Substitutions in a minibinder against a bacterial oxidoreductase domain

The target is a bacterial oxidoreductase molybdopterin-binding domain-containing protein, possibly a single domain of it.

Target sequence: MQQRLEIAGRVVQPRTFDFAALTQLSGQVEDIGHLVPGRQGGGVRLITLLAAVQPEPDAAYLTVESADGSFSASVPLAAVVPSGVVLYRLGADPLPTQLGGPFRFLITDAQTCATGGVDLCANVKFVGRLLVSDAPGRDTRPLRP

Starting binder sequence: SEEFKKEAKNFYEHVDISPKDIIRVLLAQAKFQGVSEEEFKKIMLELDEDKEFIRAILAEVLQ

Structure prediction before any mutation:
Amino acid sequence: MQQRLEIAGRVVQPRTFDFAALTQLSGQVEDIGHLVPGRQGGGVRLITLLAAVQPEPDAAYLTVESADGSFSASVPLAAVVPSGVVLYRLGADPLPTQLGGPFRFLITDAQTCATGGVDLCANVKFVGRLLVSDAPGRDTRPLRP
Amino acid sequence: SEEFKKEAKNFYEHVDISPKDIIRVLLAQAKFQGVSEEEFKKIMLELDEDKEFIRAILAEVLQ
Repeated sequence: MQQRLEIAGRVVQPRTFDFAALTQLSGQVEDIGHLVPGRQGGGVRLITLLAAVQPEPDAAYLTVESADGSFSASVPLAAVVPSGVVLYRLGADPLPTQLGGPFRFLITDAQTCATGGVDLCANVKFVGRLLVSDAPGRDTRPLRP
Repeated sequence: SEEFKKEAKNFYEHVDISPKDIIRVLLAQAKFQGVSEEEFKKIMLELDEDKEFIRAILAEVLQ
């Protein structure tokens, strides 16, 4: 079964990407460990993915949703575009499920999980959808004191 | 607290940070929700098959 990454919402050209389509994009990160020491795998920069779908002028939020819809984090789009990466490969192969594949979303310069905003707890495994919106989307991260 | 247990499992399964950092965040949430330390430990041990790994994290986090 081939898994796909959906990018939708306030975009001109919503798309789904399988592994082959992702490899064709510019903006590849061959070794995420060079950006975030200790992590392995390769990906594609969020800015490249967004360029392919063309966010509408009122796009303000990105919601990263797990494939089964059970987890989501919603963050200001402008804050994550410069540093967001979707990991989708381990070498030449798709990311296996046991490593959080087929897709993982990573914010390479995020703060520690303390704010509930653009923090490390918005790093998501098992990603199925990236949703672009003009207002905050669904966020299932735990409440913060 | 069945609500906390469901939330913790969902968080542990989907958030892409270290298990120790996940458990630190969950401890703060458990305290906020009034979950006892005994119940918290029980729930954390259910999150992962590697119980020794979780016990080591709990020993550090609960100091």

All structures and effects on binding described here come from computational prediction, not from laboratory measurement.

The first step, E13A/Q29M, leaves predicted affinity about the same. Binder position 13, in helix 1, only grazes target K125 and F126 as either residue. In helix 2, M29 keeps the glutamine's contact with target P142 and also reaches R144, while binder F11 loses target F71. The starting design remains the template.

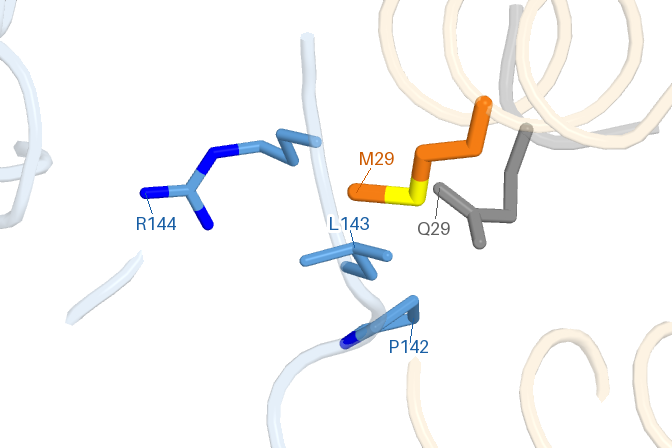
Q29M near target P142, L143 and R144, with the old side chain in gray, the new one in orange and target residues in blue. The close-ups each come from a single predicted structure, whose polar contacts are dashed; a bond that most other predictions lack is treated as absent in the text.

With H14N/Q29R, predicted affinity rises. Binder N14, in helix 1, gives up the histidine's hydrogen bond to target S70 but still rests on F71 and pairs backbone to backbone with K125. Binder R29 lies against target P142 as the glutamine did, and binder V15 loses target F71. These contacts do not explain the gain, but the pair becomes the template.

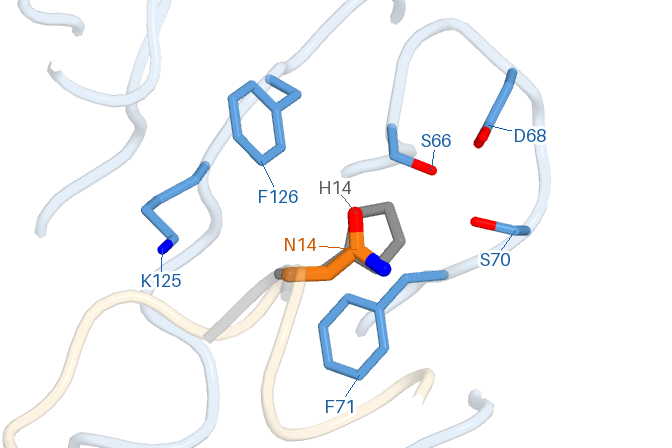
H14N among target S70, F71, K125 and F126.

E13K/R29L underperforms in silico. Binder K13 gains a salt bridge to target D68, a backbone hydrogen bond to K125 and packing on F126, and L29 still touches target P142. Meanwhile target F71 regains binder V15 but loses F11. That loss or the removal of the arginine may outweigh the new bonds, and the template stays.

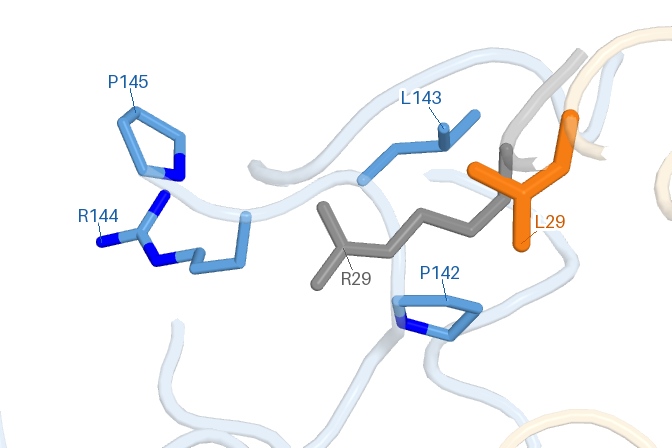
R29L beside target residues P142 to P145.

N10W/N14T is predicted to bind far more weakly, and the model cannot place it reliably. In the template, binder N10 in helix 1 hydrogen-bonds to target S70 and joins N14 against F71. A bulky indole and a beta-branched threonine may fit poorly where two small amides sat.

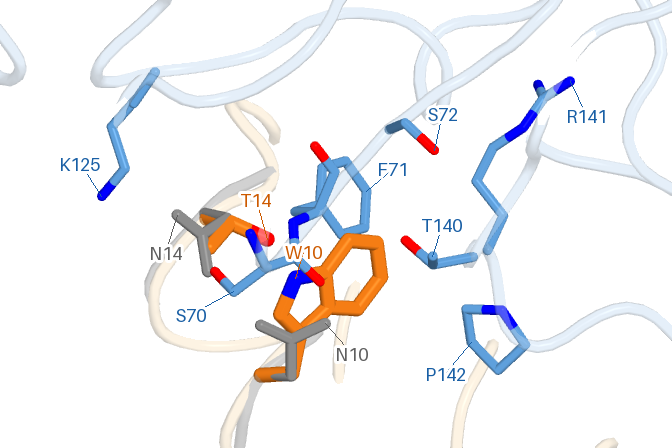
N10W and N14T overlaid on the template's pose, near target S70, F71 and K125.

Predicted affinity also falls steeply with N14S/A28Y. Binder S14 retains the contact with target F71 and the backbone bond to K125, and position 28 in helix 2 has no stable contact before or after. The interface offers no clear reason for the drop.

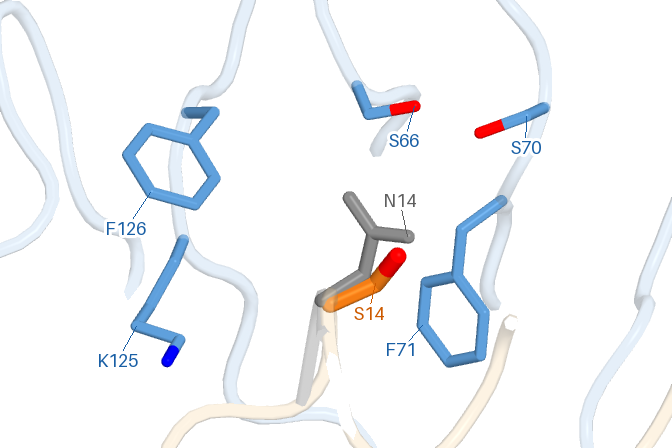
N14S next to target S70, F71 and K125.

The next step, V15I/F32W, outperforms the template in silico and replaces it. In the binder's loop, I15 meets target F71 where the valine met C121, and in helix 2, W32 lies on target R144 where the phenylalanine lay on P145. Binder F11 trades target C121 for R141, while binder I17 and V25 lose target L120 and C113, respectively. An indole is a good partner for arginine, though the gain could come from either substitution.

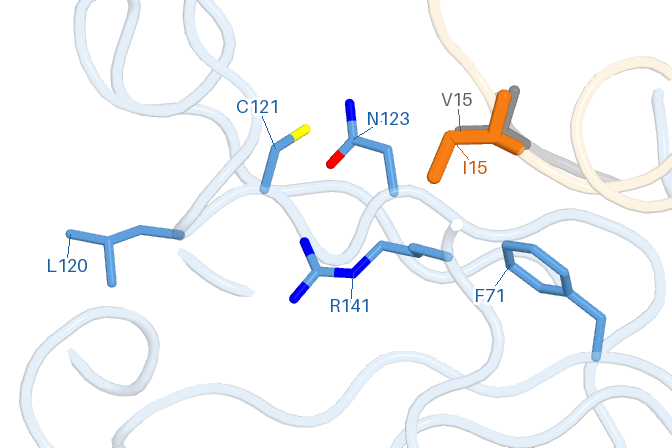
V15I with target F71, C121 and N123 nearby.

F11Y/N14E underperforms by a wide margin in silico and yields no dependable complex. Binder F11 had been nestled against target F71, R141 and P142, with N14 also on F71. Adding a hydroxyl and a negative charge around this largely nonpolar patch plausibly carries a desolvation cost.

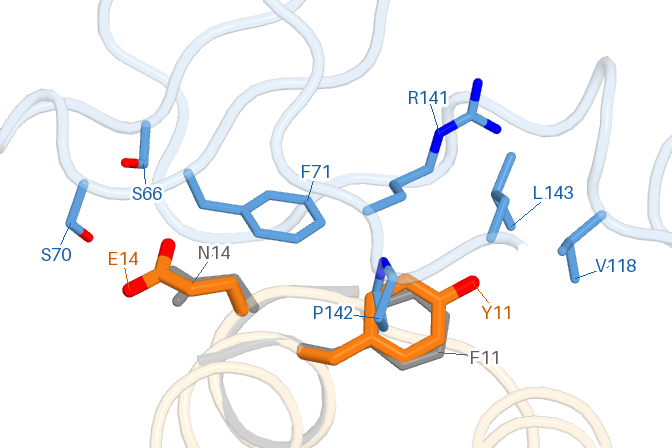
F11Y and N14E superimposed on the template's pose, with target F71, R141 and P142.

For E13Y/V25M, predicted affinity falls sharply. Binder Y13 gains packing on target F126 and a backbone hydrogen bond to K125, and M25 in helix 2 reaches target L143 in addition to V118. However, binder L26 leaves target P142, and R29 loses a hydrogen bond it makes in the template to the backbone of target L143. The longer methionine may be nudging helix 2 off this loop.

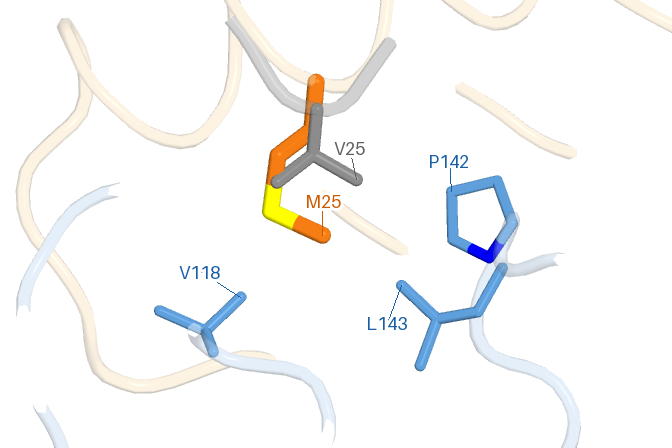
V25M facing target V118, P142 and L143.

N10L/F11I is predicted to bind much more weakly. Binder L10 still touches target F71, but its side chain cannot hydrogen-bond to the S70 backbone. Binder I11 keeps target P142 while losing F71 and R141, and L26 comes off P142. A new contact between binder I15 and target C121 seems poor compensation for the lost amide and aromatic ring.

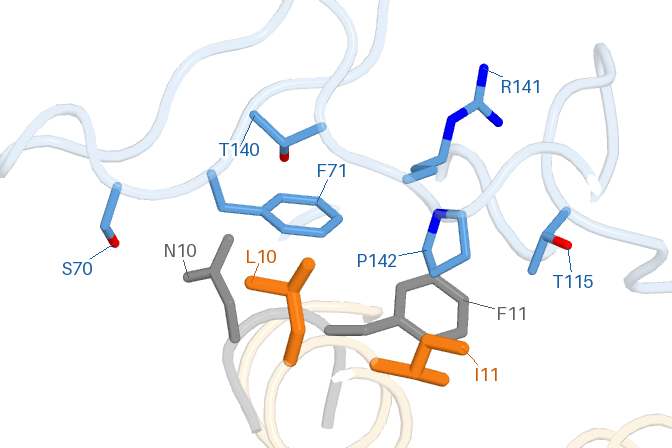
N10L and F11I near target S70, F71, R141 and P142.

I15L/D21F falls far behind the template in silico, with no trustworthy binding mode. Binder I15 had rested on target F71, while D21 in helix 2 only brushed T115. The reshaped loop residue or the rigid ring may be hard to accommodate, but without a reliable structure this is conjecture.

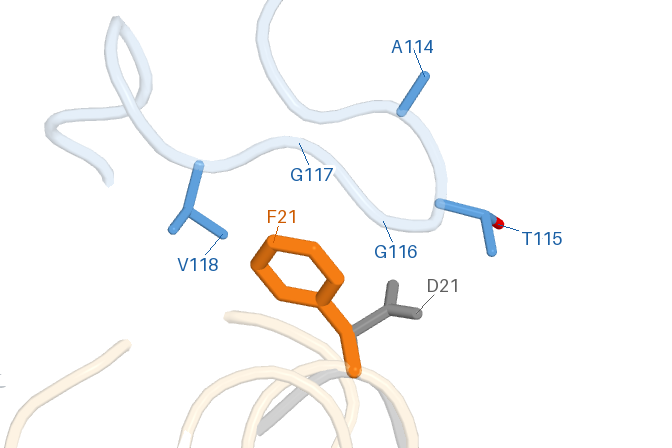
D21F laid onto the template's pose, beside target residues A114 to V118.

At the same two positions, I15A/D21L is predicted to bind more tightly and becomes the template. Binder A15 only skims target F71, N123 and K125, whereas L21 now packs against target A114 and V118. Leucine suits these small nonpolar residues better than a carboxylate does, although the alanine may also help by easing the fit of the binder's loop.

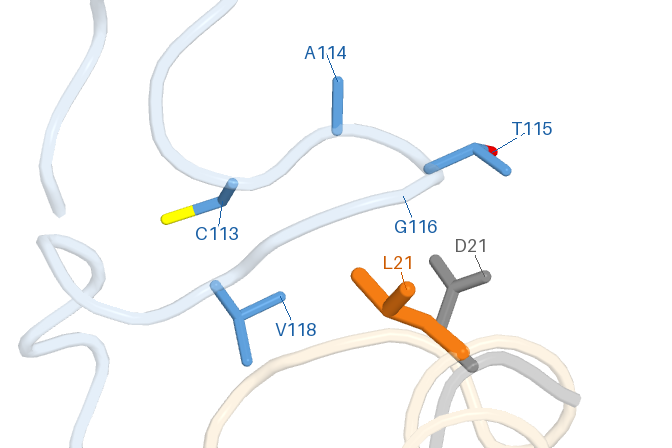
D21L alongside target A114, T115 and V118.

With E7M/A28E, predicted affinity falls. Binder M7 in helix 1 touches target P142 as the glutamate did, and E28 loses the alanine's marginal contact with target R144. Binder N10 gains contacts with target S70, and F11 shifts from target R141 to C121. Binder D16, in the loop, loses a hydrogen bond to target N123, and L21 loses target V118.

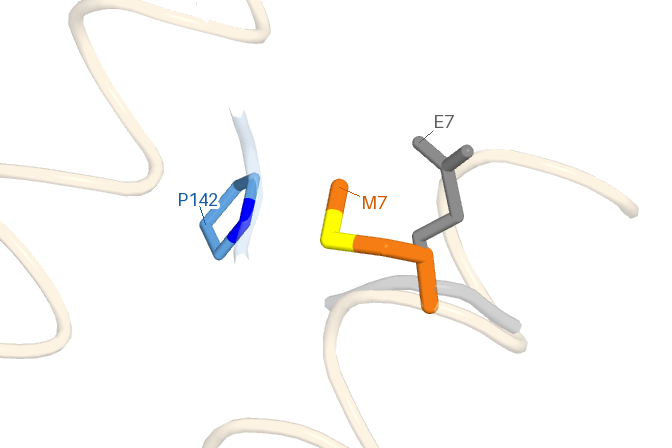
E7M against target P142.

K5R/E7M likewise underperforms in silico. Binder position 5 in helix 1 makes no lasting contact either way, M7 stays on target P142, and the same shifts recur at binder N10, F11, D16 and L21. This points to the shared E7M as the likely cause, though it is never tested alone.

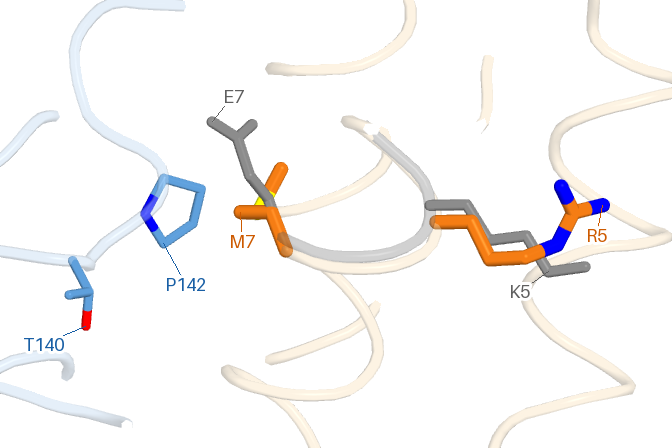
K5R and E7M, with target T140 and P142.

N10S/D16W sends predicted affinity far down and leaves the complex poorly defined. In the template, binder D16 forms salt bridges with target R39 and R104, hydrogen-bonds to R39 and N123, and fits against L106, V124 and K125. Tryptophan lacks the charge and is probably too large, while the shorter S10 may fail to reach the backbone of target S70.

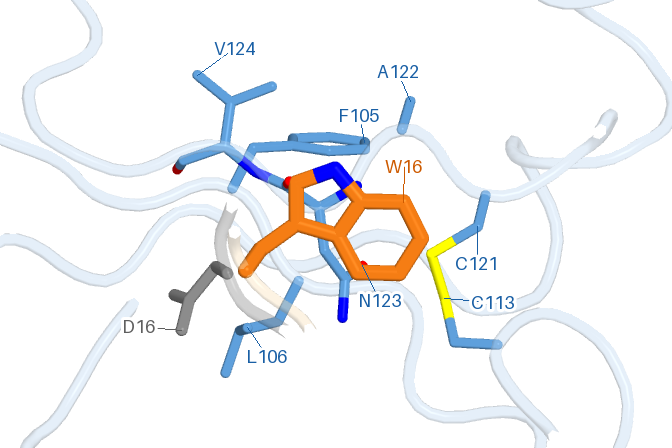
D16W placed on the template's pose, among target L106, N123 and V124.

D16G/L21R is also predicted to bind far more weakly, again without a credible pose. Glycine removes the carboxylate that pairs with the two target arginines, and R21 puts a charge where leucine covered target A114 and V118. Either could be costly, so the template is kept.

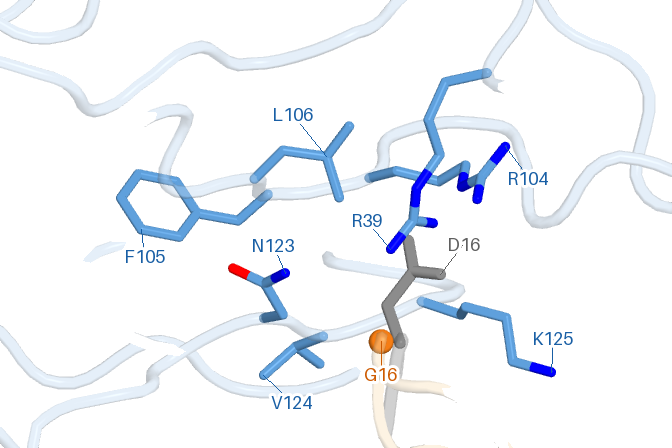
D16G near target R39, R104 and N123.

N14Q/W32Y underperforms heavily in silico. Binder Q14 keeps the asparagine's contacts and adds hydrogen bonds to target S66 and S70, but Y32 holds only target P145, where the template's tryptophan covers R144 as well. Binder A15 gains target F71, and V25 moves from target V118 to P142. The extra hydrogen bonds apparently do not offset the smaller ring or the altered packing.

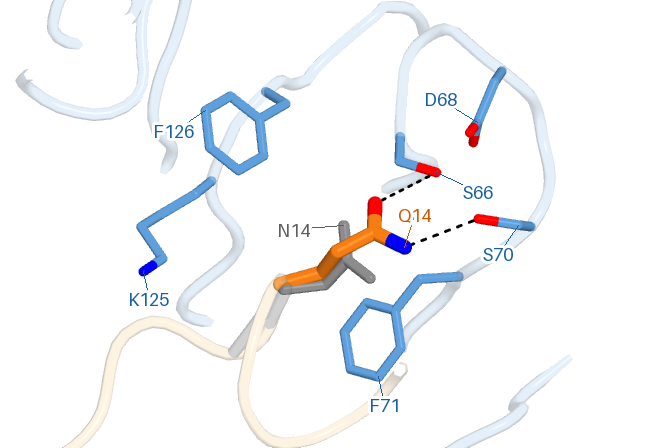
N14Q with target S66, S70, F71 and K125.

The best design overall is the template formed by I15A/D21L. It carries H14N/V15A/D21L/Q29R/F32W relative to the start, has a confidently modelled interface, and is predicted to bind far more tightly than the starting design.

Final binder sequence: SEEFKKEAKNFYENADISPKLIIRVLLARAKWQGVSEEEFKKIMLELDEDKEFIRAILAEVLQ

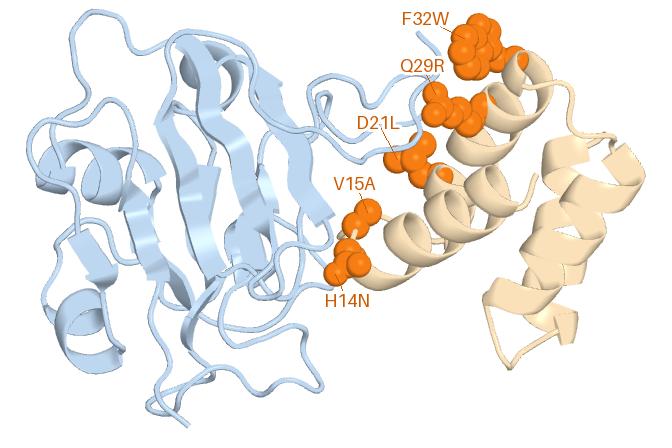
The final complex, with the target in pale blue, the binder in pale orange and side chains that differ from the start as orange spheres.

The predictions favor a binder with an aspartate at loop position 16, paired with target R39 and R104 and hydrogen-bonded to N123. In helix 1, they favor asparagines at 10 and 14 and phenylalanine at 11 around target F71, with N10 bonded to the backbone of target S70 and N14 to that of K125. Glutamate is preferred to methionine at binder position 7, beside target P142, and position 15 can be as small as alanine.

In helix 2, the favored arrangement places compact aliphatic residues, L21 and V25, on the target's A114/V118 patch. Binder L26 and R29 sit on target P142, the arginine also bonding to the L143 backbone, and W32 spans target R144 and P145.

Because substitutions always come in pairs, these individual preferences are inferences. The predictions argue against replacing binder N10, F11, N14 or D16, against phenylalanine or arginine at 21, and against lengthening V25. They also discourage adding contacts at binder positions 13 or 14 at the expense of existing packing on the target's loop from R141 to P145 or on F71.